A helical minibinder against a Peptostreptococcus cation transporter

An arginine stands in the middle of this site, offering a positive charge on a surface otherwise rich in leucines and aromatic rings. The target is a cation transporter from Peptostreptococcus, possibly just one domain of it, and the binder is a two-helix protein of 63 residues.

Target: MLNIKASFLKLLFKFEVVSDLPGRLRLKVNNYKRLPKESIEYQNYGIEAIKKLDGIKNVNFNFVIGTILIEYDKAKVDSKRIINWLELIKRLAVENERLINELSEKSEEEAREIVFKILDINLANIK

Starting binder: NKKKKKRKFRILLFFIGKLVKNLRKAYNLADKLGFSEKEAKKIVEKVIDKEFAEFSYLMKLEQ

Structure prediction before any mutation:
């Protein structure tokens, strides 16, 4: 039997490694051209979520070419852990319909607090 | 400006909620019907394109 749920996660803006140097990870996002340009107005939410992982120094999205550049302290984190974190954030966004419904009734600040508590819990559990 | 930011935030949450819901429906239907991975990919891409178009339309109304 085909595992369609796993296939959908792989298809939803898959991250591909373009460059993996100590302290500097560059990813390409497949299907990035499907994103409307208005998505750029929300990029800071994504940057803040990524930076919850200790050791991340800078995160830069390039919406023209569909890349994420991540600069990090190699003494604190490695690229594999960063990639695992990005995949977990993506999974949380796709699989939490109940959470999204709850957030719709909250202020932006309240919603941000709820999301960041969830991120903190998941940070404790990533390998 | 503050009122506009609140409406844009609500548009984002509405969009995400609708996207997740419609992706789940498409996933369940494709699985029930025994679709191949290639066929399921096409359905997912159509759902994404439709929801992104609606999101873009709503955001343009807030410009």
């Amino acid at each position: 039997m085909l595992n369609i749920k796993a296939s959908f996660l792989k298809l939803l803006f898959k991250f591909e490694v373009v460059s993996d140097l100590p302290g500097r990870l560059r990813l390409k996002v497949n299907n990035y051209k499907r994103l409307p340009k208005e998505s750029i107005e929300y990029q800071n939410y994504g940057i803040e979520a990524i930076k919850k992982l200790d050791g991340i120094k800078n995160v830069n999205f390039n919406f023209v070419i569909g890349t994420i550049l991540i600069e990090y302290d190699k003494a604190k984190v490695d690229s594999k852990r960063i990639i695992n974190w990005l995949e977990l954030i993506k999974r949380l966004a796709v699989e939490n319909e109940r959470l999204i419904n709850e957030l719709s009734e909250k202020s932006e600040e309240e919603a941000r607090e709820i999301v960041f508590k969830i991120l903190d819990i998941n940070l404790a559990n990533i390998k | 400006n503050k009122k506009k930011k609140k409406r844009k935030f609500r548009i984002l949450l509405f969009f995400i909620g609708k996207l997740v819901k419609n992706l789940r429906k498409a996933y369940n239907l494709a699985d029930k019907l025994g679709f191949s991975e290639k066929e399921a990919k096409k359905i997912v891409e159509k759902v994404i394109d439709k929801e992104f178009a609606e999101f873009s339309y709503l955001m343009k109304l807030e410009q």

All structures and binding effects here are model predictions, and experiments could tell a different story. Each design is compared with the parent, the best design so far. Mutated residues always belong to the binder, and the partners they touch belong to the target. The arginine is the target's Arg34, initially paired with the binder's Glu45 and Asp49.

The first design changes Lys8 to Tyr and Phe55 to His. Lys8 forms a salt bridge with Glu41 and a backbone hydrogen bond to Tyr42, while Phe55 rests on Pro36, Glu38 and Tyr42. Predicted affinity is far lower. No reliable pose emerges, but losing both a charge pair and a nonpolar ring could account for it.

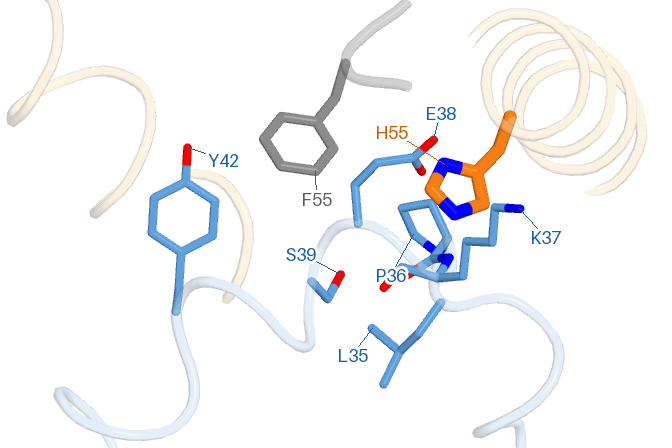
Phe55 to His near Pro36, Glu38 and Tyr42, overlaid on the parent's pose, with the old side chain gray, the new one orange and target residues blue. Only one of the repeated predictions is pictured each time, with dashes for its possible hydrogen bonds; a bond that most other predictions lack is treated as absent in the text.

Next, Arg10, which hydrogen-bonds to the Ser104 backbone, goes to Asp, and Met59, lying against Glu38 and Tyr42, goes to Phe. This design is predicted to bind worse, and its placement is uncertain. Aspartate cannot donate arginine's hydrogen bond, which may contribute.

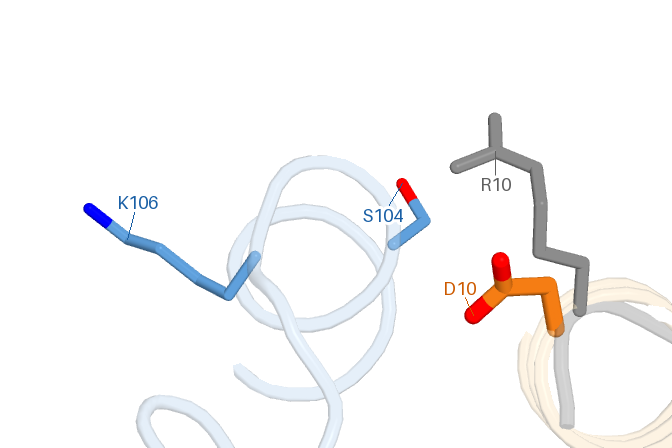
Arg10 to Asp beside Ser104 and Lys106, overlaid on the parent's pose.

Phe55 to Tyr and Met59 to Phe together alter the patch covering Glu38 and Tyr42. Predicted affinity drops, again without a dependable pose. The added bulk may be hard to fit.

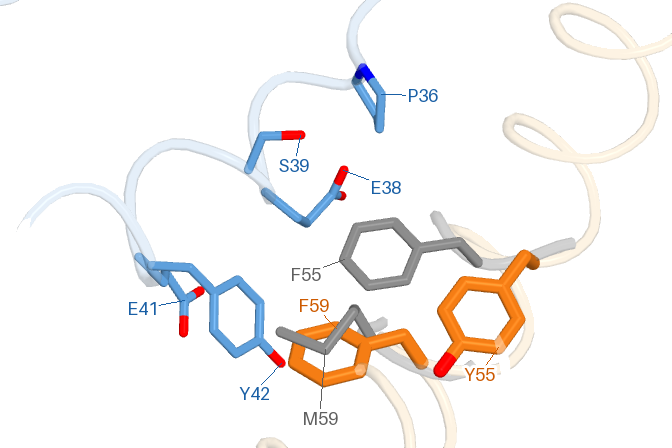
Phe55 to Tyr and Met59 to Phe near Pro36, Glu38 and Tyr42, overlaid on the parent's pose.

Another design combines Leu12 to Ala, Glu37 to Thr and Phe52 to Tyr. Leu12 touches Tyr42 and Tyr45; Glu37 touches Leu2 and hydrogen-bonds to Ser7; Phe52 covers Phe13 and Arg34 through Pro36. Binding is predicted to be worse. The geometry is unresolved, though alanine presumably leaves the tyrosines less covered.

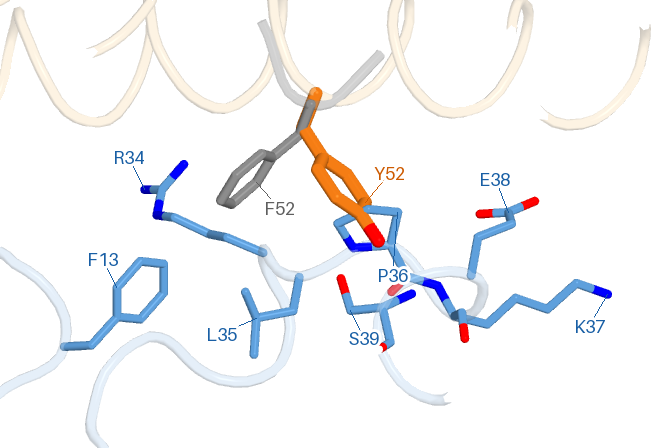
Phe52 to Tyr near Phe13, Arg34 and Pro36, overlaid on the parent's pose.

Ile16 to Glu and Ile48 to Lys replace side chains that sit on the target's Ile100 and Leu12, respectively. The result is predicted to bind far worse and has no trustworthy pose. Burying charges against aliphatic partners is costly, and is the likely reason.

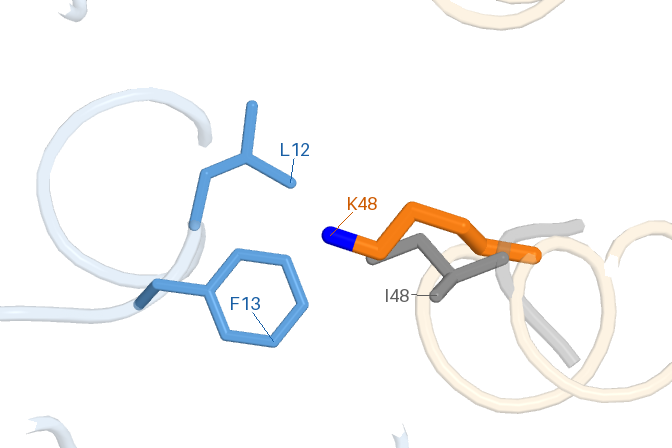
Ile48 to Lys beside the target's Leu12 and Phe13, overlaid on the parent's pose.

Tyr27 to Phe comes with Phe35 to Met and Val44 to Asp. Tyr27 lies on Ile4, Lys5 and Phe8, Phe35 grazes Leu2 and Ile4, and Val44 meets Phe8. Predicted affinity is lower, with the pose in doubt. A carboxylate facing Phe8 is the natural suspect.

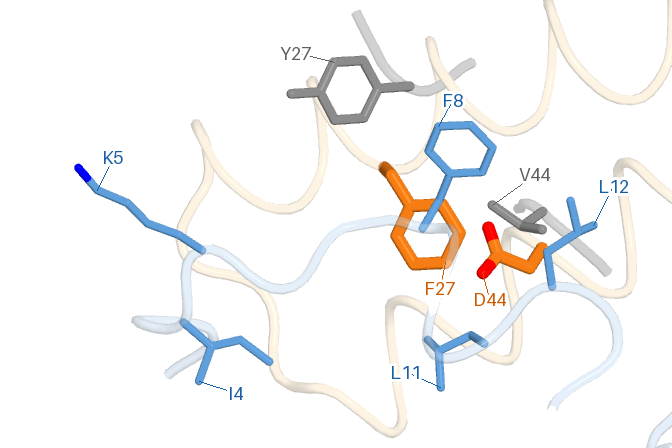
Tyr27 to Phe and Val44 to Asp around Ile4, Lys5 and Phe8.

Leu12 to Pro, Glu37 to Val and Phe55 to Arg revisit the contacts with Tyr45, Ser7 and Pro36, respectively. The design is predicted to bind worse and cannot be placed reliably. Proline may distort the first helix, while arginine puts a charge where a ring sat.

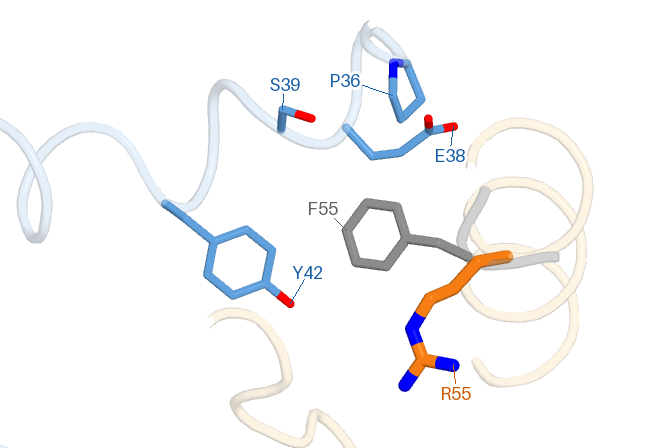
Phe55 to Arg near Pro36, Glu38 and Tyr42, overlaid on the parent's pose.

Then come Phe9 to Tyr, Arg24 to Lys and Lys41 to Ser. Phe9 sits among Tyr45, Glu108 and Ala111, Arg24 pairs with Glu97, and Lys41 leans on Leu11. Predicted affinity falls. With no credible pose, contacts cannot say which mutation matters.

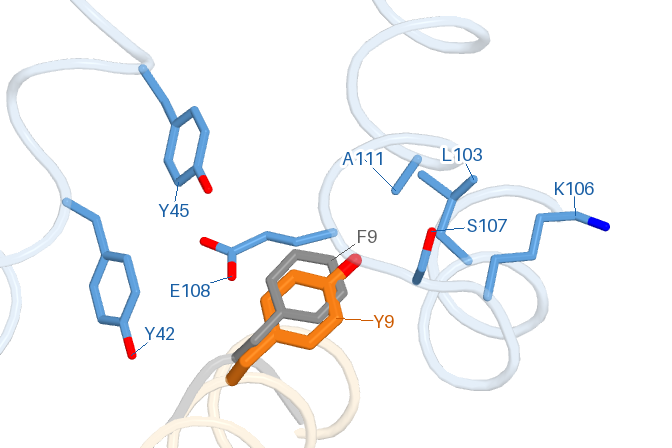
Phe9 to Tyr among Tyr45, Glu108 and Ala111.

Arg10 to Lys, Asp49 to Glu and Phe55 to Asn affect the Ser104 hydrogen bond, an Arg34 salt bridge and the ring on Pro36. Binding is predicted to be much worse, and no clear arrangement appears. Both charges are conserved, so the small, polar asparagine is a plausible cause, though not an isolated one.

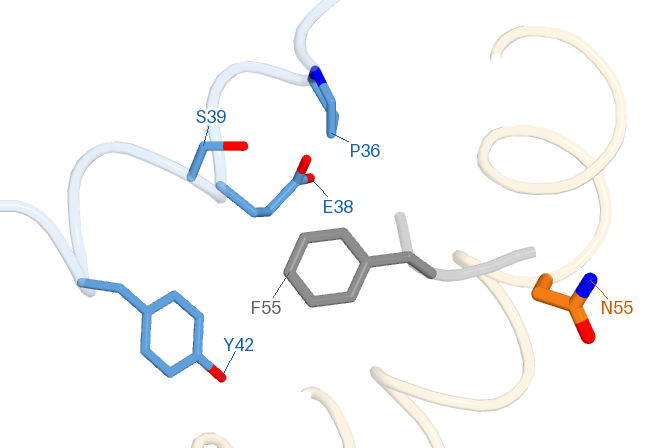
Phe55 to Asn near Pro36, Glu38 and Tyr42, overlaid on the parent's pose.

Leu12 to Phe, at Tyr42 and Tyr45, is joined by Ala30 to Glu and Val44 to Pro. Ala30 only brushes Ile4, and Val44 contacts Phe8. Predicted affinity is lower and the pose unsettled. A proline within the second helix could mask any effect of the new ring.

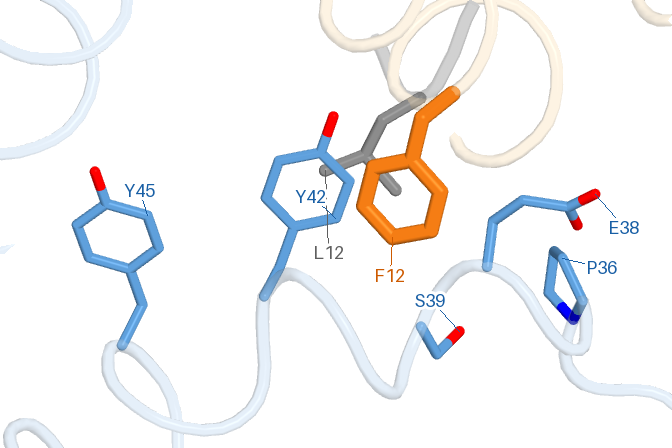
Leu12 to Phe near Ser39, Tyr42 and Tyr45.

Glu37 to Ile and Ser56 to His replace the hydrogen-bond partners of Ser7 and Glu38. This pair is predicted to bind worse, without a firm pose. Isoleucine cannot keep its bond, and histidine may be too large to reproduce serine's.

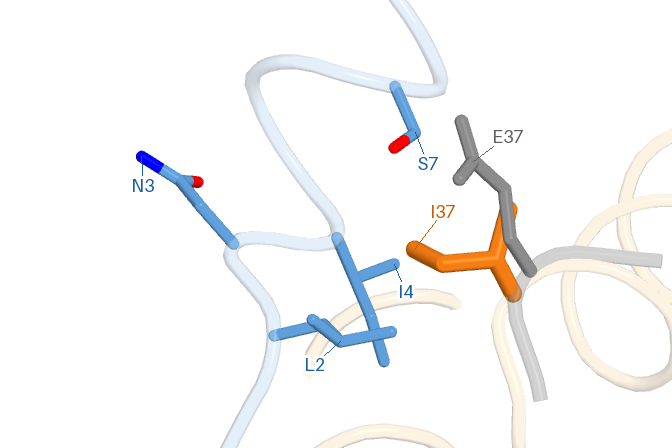
Glu37 to Ile beside Leu2 and Ser7.

Phe9 to Gln changes the ring beside Tyr45 and Ala111, and Glu37 to Met changes the partner of Leu2 and Ser7. Predicted affinity goes down, and placement remains doubtful. Each mutation probably mismatches its surroundings, one too polar and the other not polar enough.

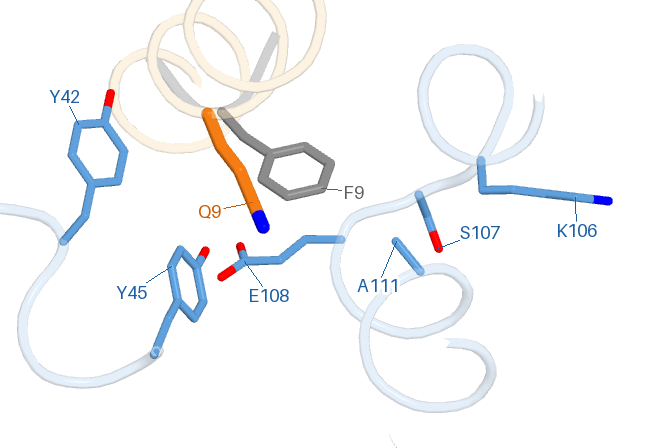
Phe9 to Gln near Tyr45, Glu108 and Ala111, overlaid on the parent's pose.

Tyr27 to Phe, at Ile4, Lys5 and Phe8, is now paired with Phe52 to Leu, at Phe13 and Arg34 through Pro36. This design is predicted to bind far better and becomes the parent. Phe27 lies on Ile4, Phe8 and Leu9, and Leu52 on Arg34 and Pro36. The binder shifts, bringing its Phe9 onto Tyr42, Phe15 onto Pro36 and Ala30 onto Phe8, while its Lys8 releases Glu41 and Tyr42 and its Leu12 leaves Tyr45. Shedding a hydroxyl and trimming a ring may permit a better nonpolar fit, although the mutations cannot be credited separately.

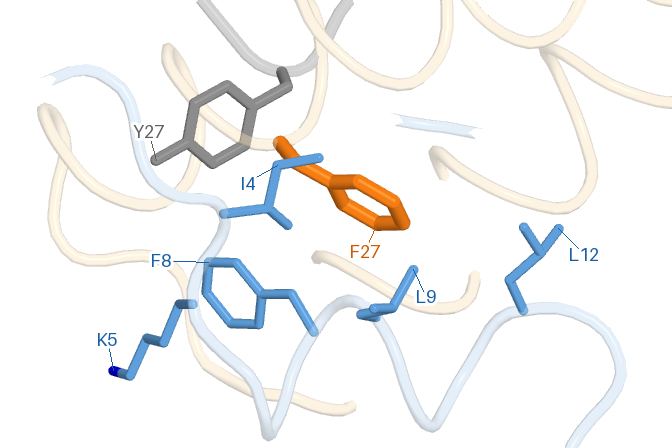
Tyr27 to Phe among Ile4, Phe8 and Leu9.

On this parent come Arg10 to Lys, Lys21 to Arg and Arg24 to Met. Arg10 bonds to the Ser104 backbone, Lys21 touches Glu97, and Arg24 bridges to Glu97 while contacting Ile4 and Val94. Predicted affinity is far lower. Lys10 pairs with Glu105, Arg21 with Glu97 and Asn101, and Met24 lies on Lys5, Phe8 and Val94. The binder's Phe27 loses Leu9 and its Ala30 loses Phe8, suggesting that new salt bridges do not repay disturbed packing.

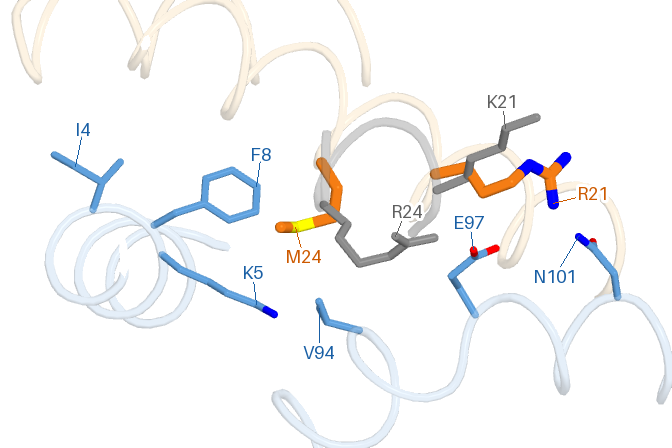
Arg24 to Met and Lys21 to Arg near Phe8, Val94, Glu97 and Asn101.

Lys5 to Glu alters a residue that just skims Glu108, and accompanies Arg10 to Lys at Ser104. The design is predicted to bind much worse. Lys10 hydrogen-bonds to Ser104, Lys106 and Glu108, and Glu5 stays peripheral. The binder moves, and its Lys8 regains Glu41 and Tyr42, but its Phe9 leaves Tyr42, Leu13 leaves Ser104 and Phe15 leaves Pro36. That lost packing may outweigh the polar gains.

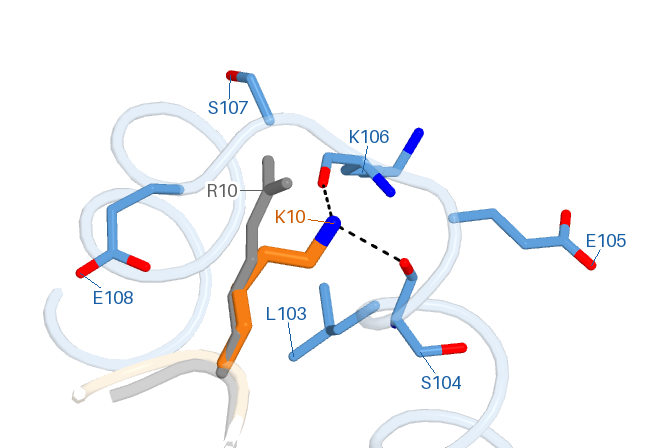
Arg10 to Lys near Ser104, Lys106 and Glu108, with the parent overlaid on the new pose.

Lys21 to Asn and Arg24 to Phe replace the basic residues at Glu97, while Leu52 to Phe restores the ring at Arg34 and Pro36. Predicted affinity falls steeply, and no convincing pose remains. Leaving Glu97 without its positive partners and undoing the leucine could both contribute.

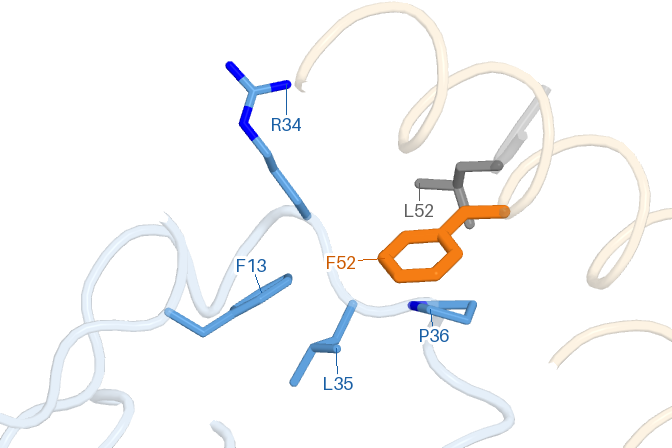
Leu52 to Phe near Phe13, Arg34 and Pro36.

Arg10 to Lys, at Ser104, returns with Gly17 to Ala and Leu52 to Met. Gly17 hardly reaches Glu97, Ile100 and Asn101, and Leu52 covers Arg34 and Pro36. Binding is predicted to be far worse. Lys10 pairs with Glu105, Ala17 meets Ile100, and Met52 trades Arg34 for Leu35. The binder's Phe27 again loses Leu9, and its Ala30 loses Phe8, a possible cause. Lys10 recurs in these large losses, but never alone.

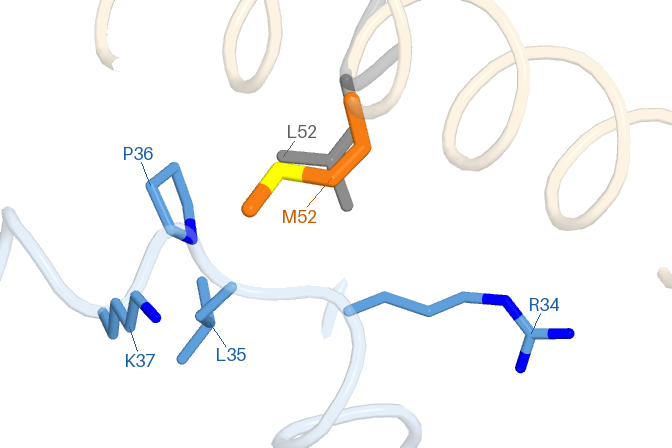
Leu52 to Met beside Arg34, Leu35 and Pro36.

Leu12 to Tyr, Val20 to Ala and Phe35 to Tyr are made together. Leu12 now touches only Tyr42, Val20 sits on Val94, Glu97 and Ile100, and Phe35 is at the fringe of Phe8. Predicted affinity is higher, and this becomes the parent. Tyr12 spreads over Glu38, Ser39 and Tyr42 and hydrogen-bonds to Ser39. Ala20 keeps Val94 and Glu97, Tyr35 stays marginal, and the binder's Arg10 loses its Ser104 hydrogen bond. Tyr12 seems the likeliest contributor, since it combines packing with a satisfied hydroxyl.

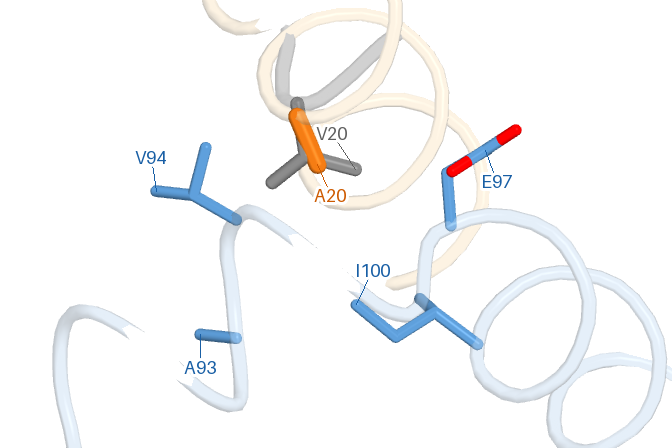
Val20 to Ala near Val94, Glu97 and Ile100.

Leu13 to Val, Ala20 to Leu and Glu45 to Asp follow. Leu13 contacts Leu103 and Ser104, Ala20 faces Val94 and Glu97, and Glu45 hydrogen-bonds to Asn31 while packing and pairing with Arg34. This design is predicted to bind worse. Val13 keeps its partners, Leu20 adds Ala93 and Ile100, and Asp45 retains the salt bridge but loses Asn31. The binder's Ile16 comes off Ile100 and its Val44 off the target's Leu12, so the larger leucine may be wedging the surfaces apart.

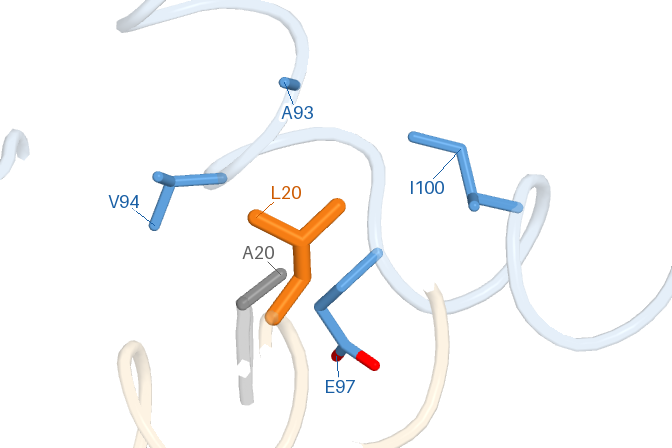
Ala20 to Leu among Ala93, Val94, Glu97 and Ile100.

The best design overall carries Leu12 to Tyr, Val20 to Ala, Tyr27 to Phe, Phe35 to Tyr and Phe52 to Leu. It is predicted to bind far better than the start, with a confidently modelled interface.

Final binder: NKKKKKRKFRIYLFFIGKLAKNLRKAFNLADKLGYSEKEAKKIVEKVIDKELAEFSYLMKLEQ

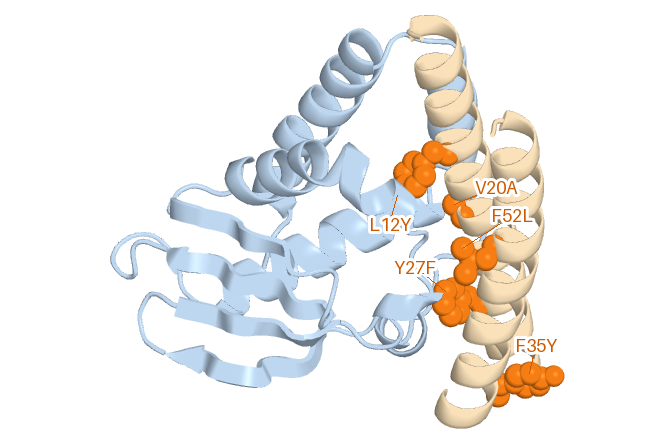
The final complex, with the target pale blue, the binder pale orange and side chains that differ from the start as orange spheres.

The predictions favor broad nonpolar packing, held by a few well-placed polar contacts. On the binder's first helix, that means Phe9 against Tyr42 and Ala111, Tyr12 reaching Ser39, Phe15 on Pro36, aliphatic residues at 13 and 16 for Leu103 and Ile100, a small residue at 20, Arg24 for Glu97, and Phe27 on Ile4, Phe8 and Leu9. On the second, they favor aliphatic residues at 44 and 48 over the target's Leu12, Leu52 and Phe55 around Pro36, and Glu45 and Asp49 to hold Arg34.

Because mutations always came in groups, each preference is an inference. The predictions argue against charges on the nonpolar patches, prolines within helices, polar replacements for the binder's Phe55, lysine at position 10, and extra salt bridges gained at the expense of packing.